# Fitting a helical minibinder to a DUF1064 protein

The starting design was a 65-residue, three-helix minibinder that lay with its first helix along a bacterial DUF1064 domain-containing protein. All structures and binding effects described here were computed, not measured.

Target sequence: MSQRVYEDVGRGRYDINGKEMFFRSKWEANYALYLDFLVKQKQIKKWAYEEDTFIFDKIKFGTRSYKPDFKVYNEDKNFEYHEVKGHMTARSKTQIKRMAKYYPDIKLIIIDEDIYEDIKKKLGKMLKFY

Starting binder: MSIKELLREIAKQLAEVIHEYDELIKKGFGSKDTKKKKAKIRKRLDEGPFEEALKKVEEELKKEQ

Predicted complex (target, then binder):
Amino acid sequence: MSQRVYEDVGRGRYDINGKEMFFRSKWEANYALYLDFLVKQKQIKKWAYEEDTFIFDKIKFGTRSYKPDFKVYNEDKNFEYHEVKGHMTARSKTQIKRMAKYYPDIKLIIIDEDIYEDIKKKLGKMLKFY
Amino acid sequence: MSIKELLREIAKQLAEVIHEYDELIKKGFGSKDTKKKKAKIRKRLDEGPFEEALKKVEEELKKEQ
């Protein structure tokens, strides 16, 4: 029997330090808590969830767009995107390759299972991860 | 270091580690080599100044109860 990873990671509404927000998974909600910690420590300026959509106009088949999970603004007005990936799928790999090909100057950081678990292990209790 | 300074150092170190992991993925090392390098980064987090700072913060937070 497969583990109910998507349902166990909980698509729904979460409290993020007093603000109710919708996330597509528990991992995304927990990552938002981590990003808020970075704001508090002045490591980043702010963040946004699903703020931008990238279009791949030269592609005739398949998904023509990609919406990264998080946009992360640093103190110097620069920004990068963070994609939280519990499981790397063929679709996810394709979207990452398309971003690298068509938007090579856009920083896209992949938060994989190893990175996420390290954050959770070190800070999950202090940040009250779900 | 104050608890505030310790928290800022913890945040800085982990943010840097995230970018280190991403660079490993993008350089296209084999999966076995990538896992070994990730394990070295994790060991640095577990056995070095990051863990020392985190423990100090946790001790100070317990005192506030």

On binder helix 1, Leu7, Ile10, Ala11, Leu14 and Ile18 covered a hydrophobic surface that included target Tyr34, Phe37 and Ile119. Binder His19, Asp22 and Lys26 hydrogen-bonded to the target's strands. Helices 2 and 3 supplied salt bridges to the target's Asp112, Asp114, Asp118 and Lys122.

## Helix 3 and the target's strands

The Lys56 to Ala form of the binder was predicted to grip the target far less tightly than the starting design, which remained the running best. Lys56, on helix 3, had made no lasting target contact, yet the mutant could not be placed reliably on the target. The contacts did not explain this result.

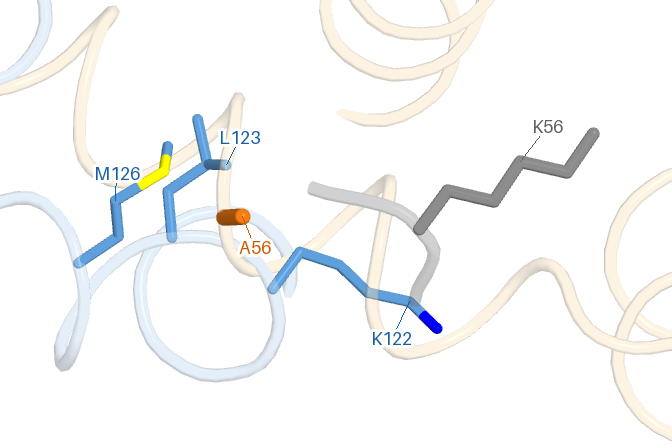
Lys56 to Ala, overlaid on the earlier pose, with the old side chain gray, the new one orange, and target Lys122, Leu123 and Met126 blue. Each close-up shows one of several predicted models, with close polar atoms joined by dashes; the text follows the consensus of the predictions, so the two can differ.

Computed affinity following Asp22 to Ser turned out higher, and this mutant became the running best. Like aspartate, serine on helix 1 rested against target Ile109 and hydrogen-bonded to the backbone of target Ile110. It may have done so without the cost of partly burying a charge. Binder Tyr21 also switched its hydrogen bond from target Asp118 to Asp112.

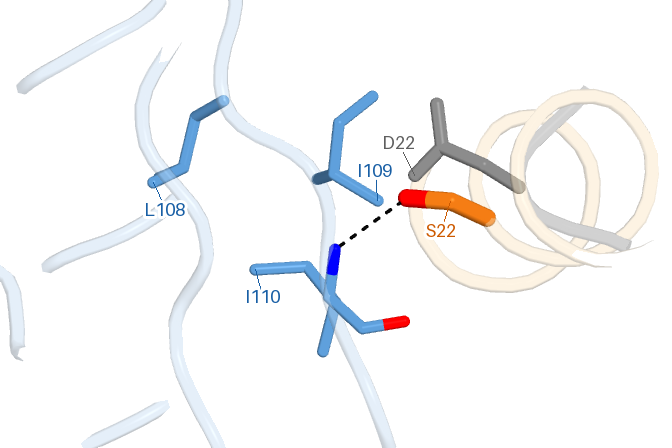
Asp22 to Ser beside target Leu108, Ile109 and Ile110.

## The hydrophobic face of helix 1

Consider Ala15 to Leu. Relative to the running best, predicted affinity was neither appreciably raised nor lowered, so alanine stayed. The larger side chain exchanged contact with target Gln43 for contact with Leu38, apparently an even trade.

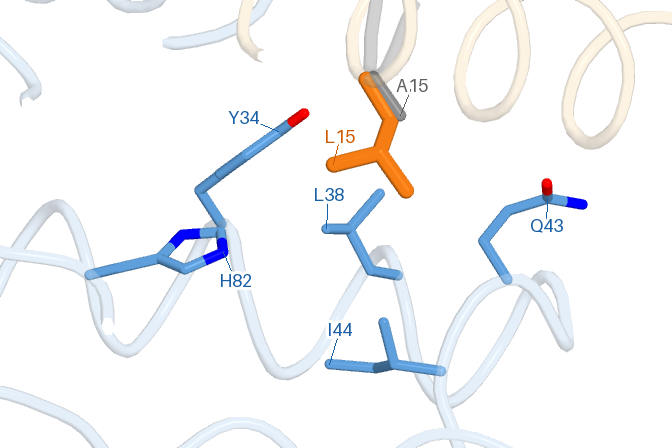
Ala15 to Leu among target Tyr34, Leu38 and Gln43.

The Phe29 to Leu form was expected to hold the target about as tightly and was not adopted. The ring had touched target Met88 and Lys93, whereas leucine met Lys93, Ile96 and Lys97. Either hydrophobic side chain seemed adequate for this patch.

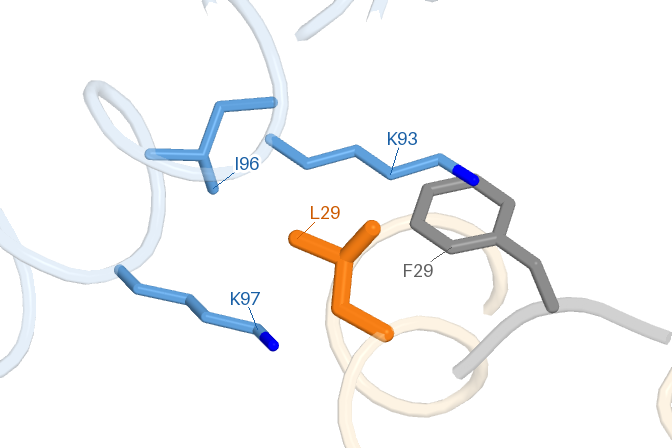
Phe29 to Leu near target Lys93, Ile96 and Lys97, with the old binder overlaid on the new pose.

Modelled affinity following Ile18 to Phe turned out much lower. The ring kept isoleucine's contacts with target Tyr34 and Ile119 and added Ile111 and Ile115. However, binder Leu14 parted from target Ile119, and binder Ala15 from target Gln43, suggesting that the added bulk unseated its neighbours.

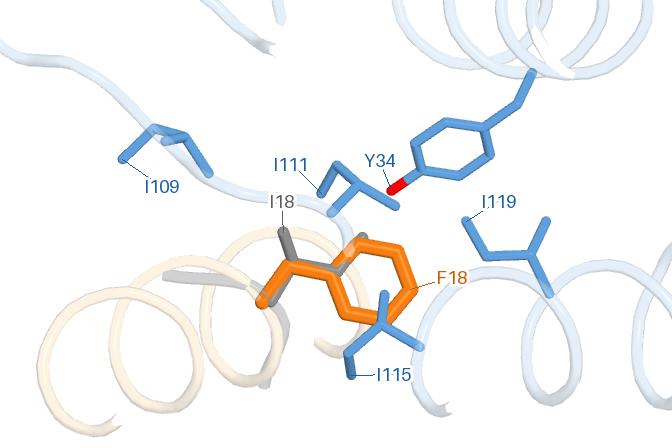
Ile18 to Phe among target Tyr34, Ile111, Ile115 and Ile119.

With Leu14 to Val, predicted affinity stayed about level with the running best, and leucine was retained. The shorter valine still touched target Tyr34 but no longer reached Ile119 or Leu123, implying that those contacts were dispensable.

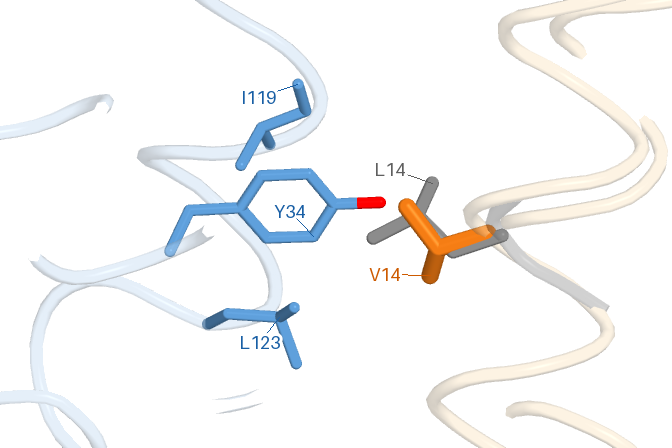
Leu14 to Val facing target Tyr34, Ile119 and Leu123.

## Helix 1 and its flanking contacts

The form combining Ile10 to Leu, Lys12 to Ser, Ser22 to Tyr and Leu45 to Glu was predicted to grip far less tightly. Tyrosine lay against target Lys107 and Ile109 but lacked serine's backbone hydrogen bond. On binder helix 2, Glu45 lost leucine's contact with target Asp118, possibly through charge repulsion. Binder positions 10 and 12 had only grazed the target, although no mutation could be blamed individually.

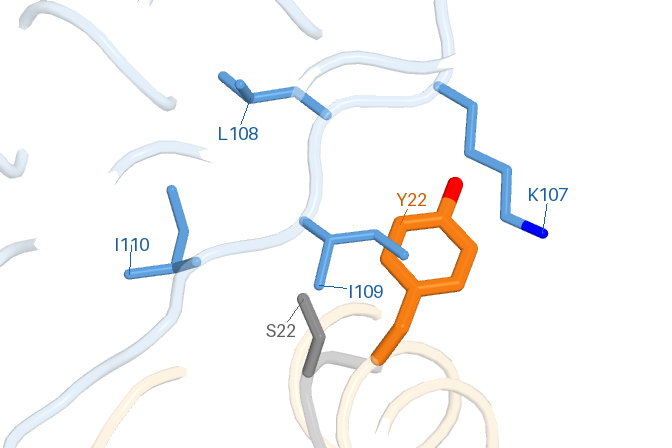
Ser22 to Tyr beside target Lys107, Ile109 and Ile110.

Computed affinity following Leu7 to Phe, Ala11 to Ser, Leu14 to Arg and Leu54 to Ala came out much lower. Binder positions 7 and 11 both left target Phe37, and Ala54 fell short of target Lys122. Arg14 merely brushed the surface that leucine had covered. Together, the mutations probably stripped away too much hydrophobic packing.

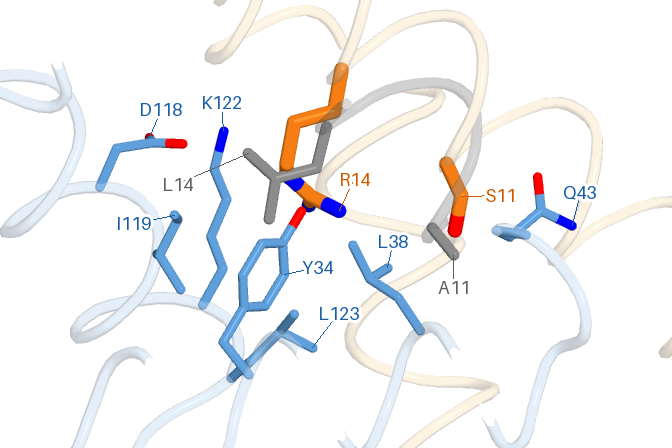
Leu14 to Arg and Ala11 to Ser near target Tyr34, Gln43 and Ile119.

Consider Lys4 to Leu, Lys12 to Ser, Leu14 to Phe and Arg42 to Tyr together. Predicted affinity was sharply lowered. Binder positions 4 and 12 remained peripheral, while Phe14 extended leucine's contacts to target Asp118 and Lys122. Tyr42, on helix 2, gave up arginine's salt bridges to target Asp114 and Asp118. Lost charge pairing, crowding by Phe14, or both could have been responsible.

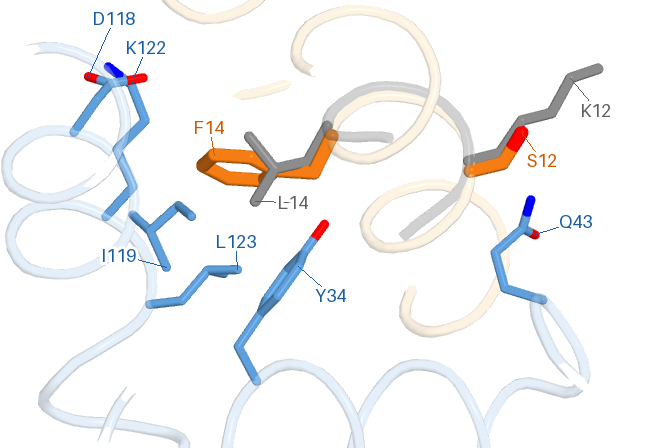
Leu14 to Phe and Lys12 to Ser near target Tyr34, Gln43, Asp118 and Lys122.

The Ser22 to Leu form was modelled as holding the target far more weakly. Leucine still touched target Ile109, but the hydrogen bond to the Ile110 backbone disappeared, and binder Ile25 lost contact with target Asp112. This single mutation suggested that the site preferred a small hydrogen-bonding group to hydrophobic bulk.

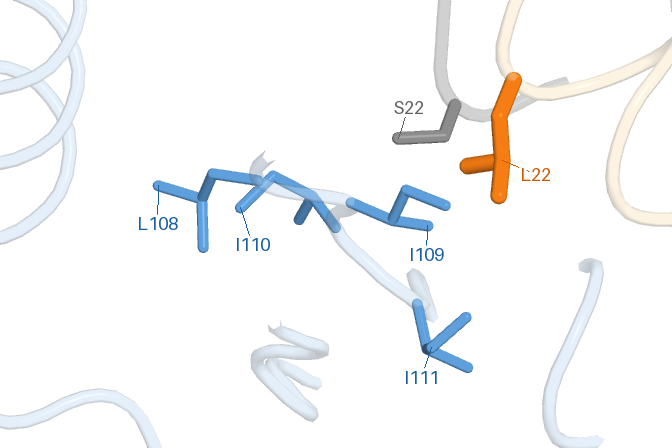
Ser22 to Leu beside target Ile109, Ile110 and Ile111.

Expected affinity following Tyr21 to Leu, Arg42 to Tyr, Phe50 to Ser and Val57 to Phe turned out far lower. Binder Tyr21 and Arg42 had engaged the target's aspartates, Phe50 had leaned on target Lys122, and Val57 had skimmed target Met126. No dependable bound arrangement emerged for the mutant, so its contacts could not be compared.

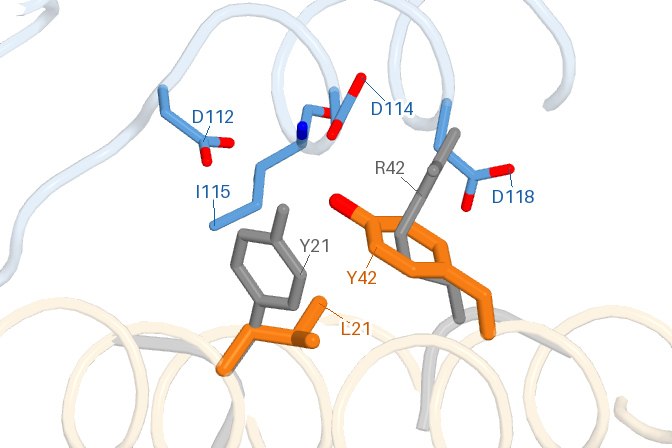
Arg42 to Tyr and Tyr21 to Leu with target Asp112, Asp114, Ile115 and Asp118.

Take Ala15 to Met, Ser22 to Phe, Ile25 to Met and Arg42 to Tyr. Relative to the running best, computed affinity was greatly reduced. Met15 reached target Leu38, as the tolerated leucine had, but Met25 lost isoleucine's hold on target Ile110 and Asp112. The rings at binder positions 22 and 42 offered packing in place of hydrogen bonding and salt bridges, probably a poor exchange.

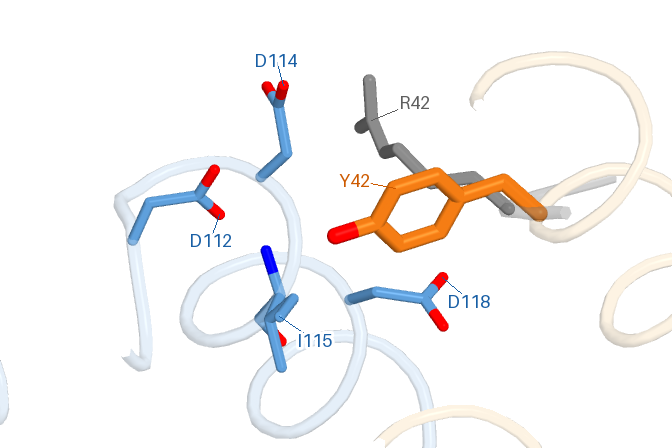
Arg42 to Tyr facing target Asp114, Ile115 and Asp118.

The form carrying Leu7 to Phe, Ser22 to Lys, Phe29 to Met and Arg42 to Gly was predicted to bind much less tightly, and its position on the target was uncertain. It altered hydrophobic contacts at both ends of helix 1 and removed the serine hydroxyl and arginine charge. Glycine might also have loosened helix 2, but these effects could not be separated.

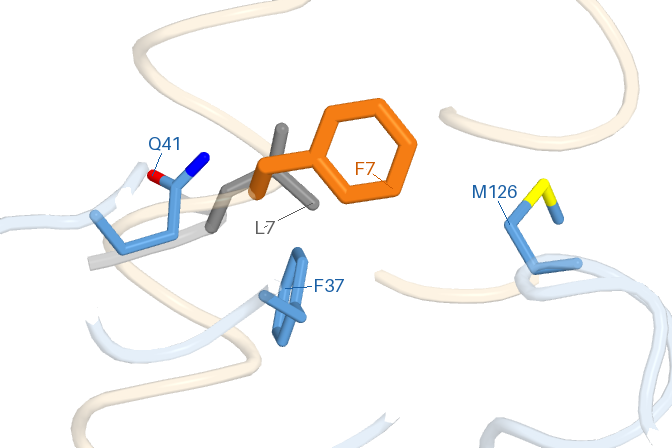
Leu7 to Phe with target Phe37, Gln41 and Met126.

## Along the target helix bearing Tyr34 and Gln41

Modelled affinity following Leu14 to Arg, Val17 to Ile, Leu45 to Val and Leu54 to Tyr proved far lower. Arg14 gained a salt bridge to target Asp118, but left target Ile119 and Leu123 and approached the like-charged Lys122, a plausible penalty. Binder Ile17 made no lasting contact, Val45 lost target Asp118, and Tyr54 added target Leu123.

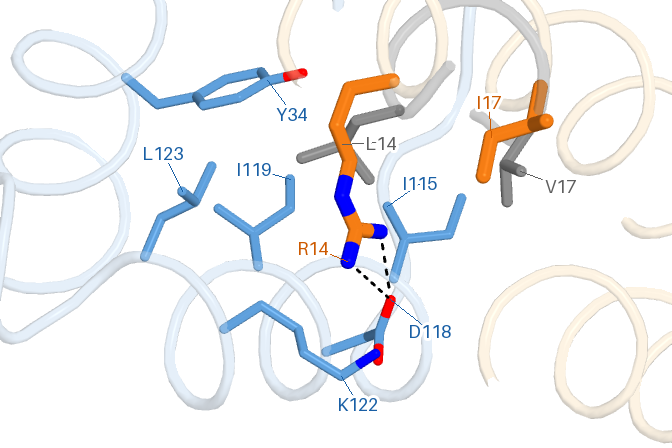
Leu14 to Arg and Val17 to Ile near target Tyr34, Ile115, Asp118 and Lys122.

Consider Arg8 to Glu. Predicted affinity was essentially unchanged, and the Ser22 design remained the running best. Both side chains, near the start of helix 1, lay against target Gln41. Removing arginine's positive charge from beside target Lys42 brought no evident benefit.

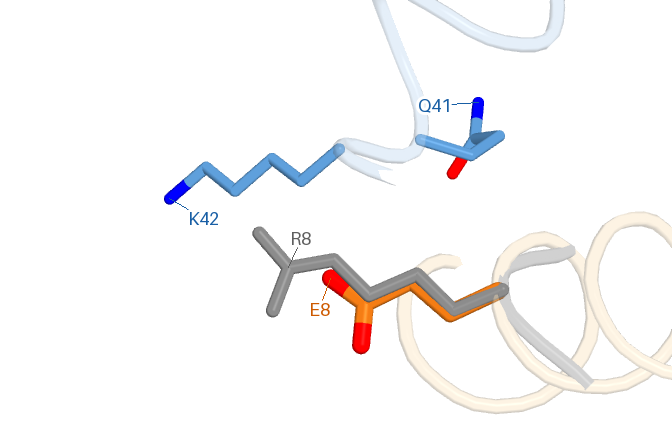
Arg8 to Glu beside target Gln41 and Lys42.

The form with Lys4 to Glu, Arg8 to Lys, Leu14 to Ser and Tyr21 to His was predicted to grip more tightly and became the running best. Binder Ser14 and the backbone of Ala15 now hydrogen-bonded to target Tyr34, and Lys8 to the backbone of target Gln41. His21 kept tyrosine's contact with target Ile115 but not its bond to Asp112, while Glu4 stayed peripheral. The small serine may have let helix 1 settle against target Tyr34, although the gain belonged to the mutations as a group.

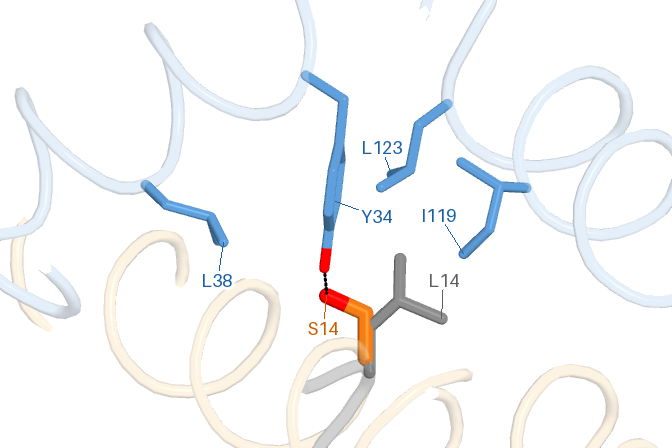
Leu14 to Ser among target Tyr34, Leu38, Ile119 and Leu123.

## The whole interface

The best design overall carried Lys4 to Glu, Arg8 to Lys, Leu14 to Ser, Tyr21 to His and Asp22 to Ser, and was predicted to bind more tightly than the starting design.

Final binder: MSIEELLKEIAKQSAEVIHEHSELIKKGFGSKDTKKKKAKIRKRLDEGPFEEALKKVEEELKKEQ

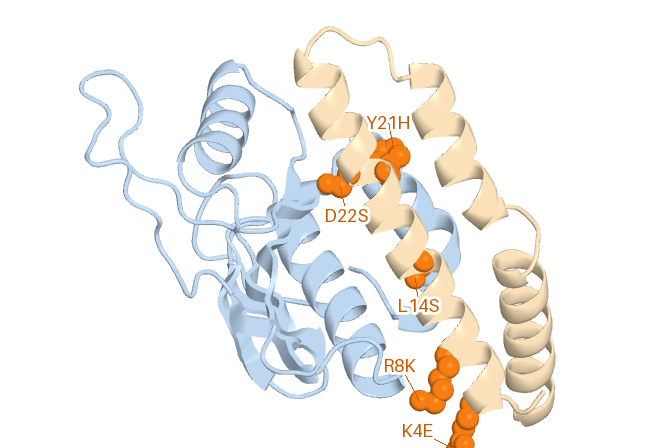
The final complex, with the target pale blue, the binder pale orange and the changed side chains as orange spheres.

The predictions favored an interface carried by helix 1, with binder Leu7, Ile10 and Ala11 covering target Phe37, and isoleucine in preference to phenylalanine at position 18. At the target's strands, they favored a small, neutral hydrogen-bonding residue at binder position 22, flanked by His19 and Lys26, which were never varied. Binder position 14 accepted leucine or valine, and serine in combination with other mutations, while positions 8, 15 and 29 tolerated the single substitutions tried. On helices 2 and 3, the best model paired binder Arg42 with target Asp114 and Asp118, and binder Asp46 and Glu51 with target Lys122.

The predictions argued against added bulk at binder positions 18 and 22, and against alanine in place of Lys56. They also disfavored arginine or phenylalanine at position 14 and the loss of Arg42, although that evidence came only from combined mutations.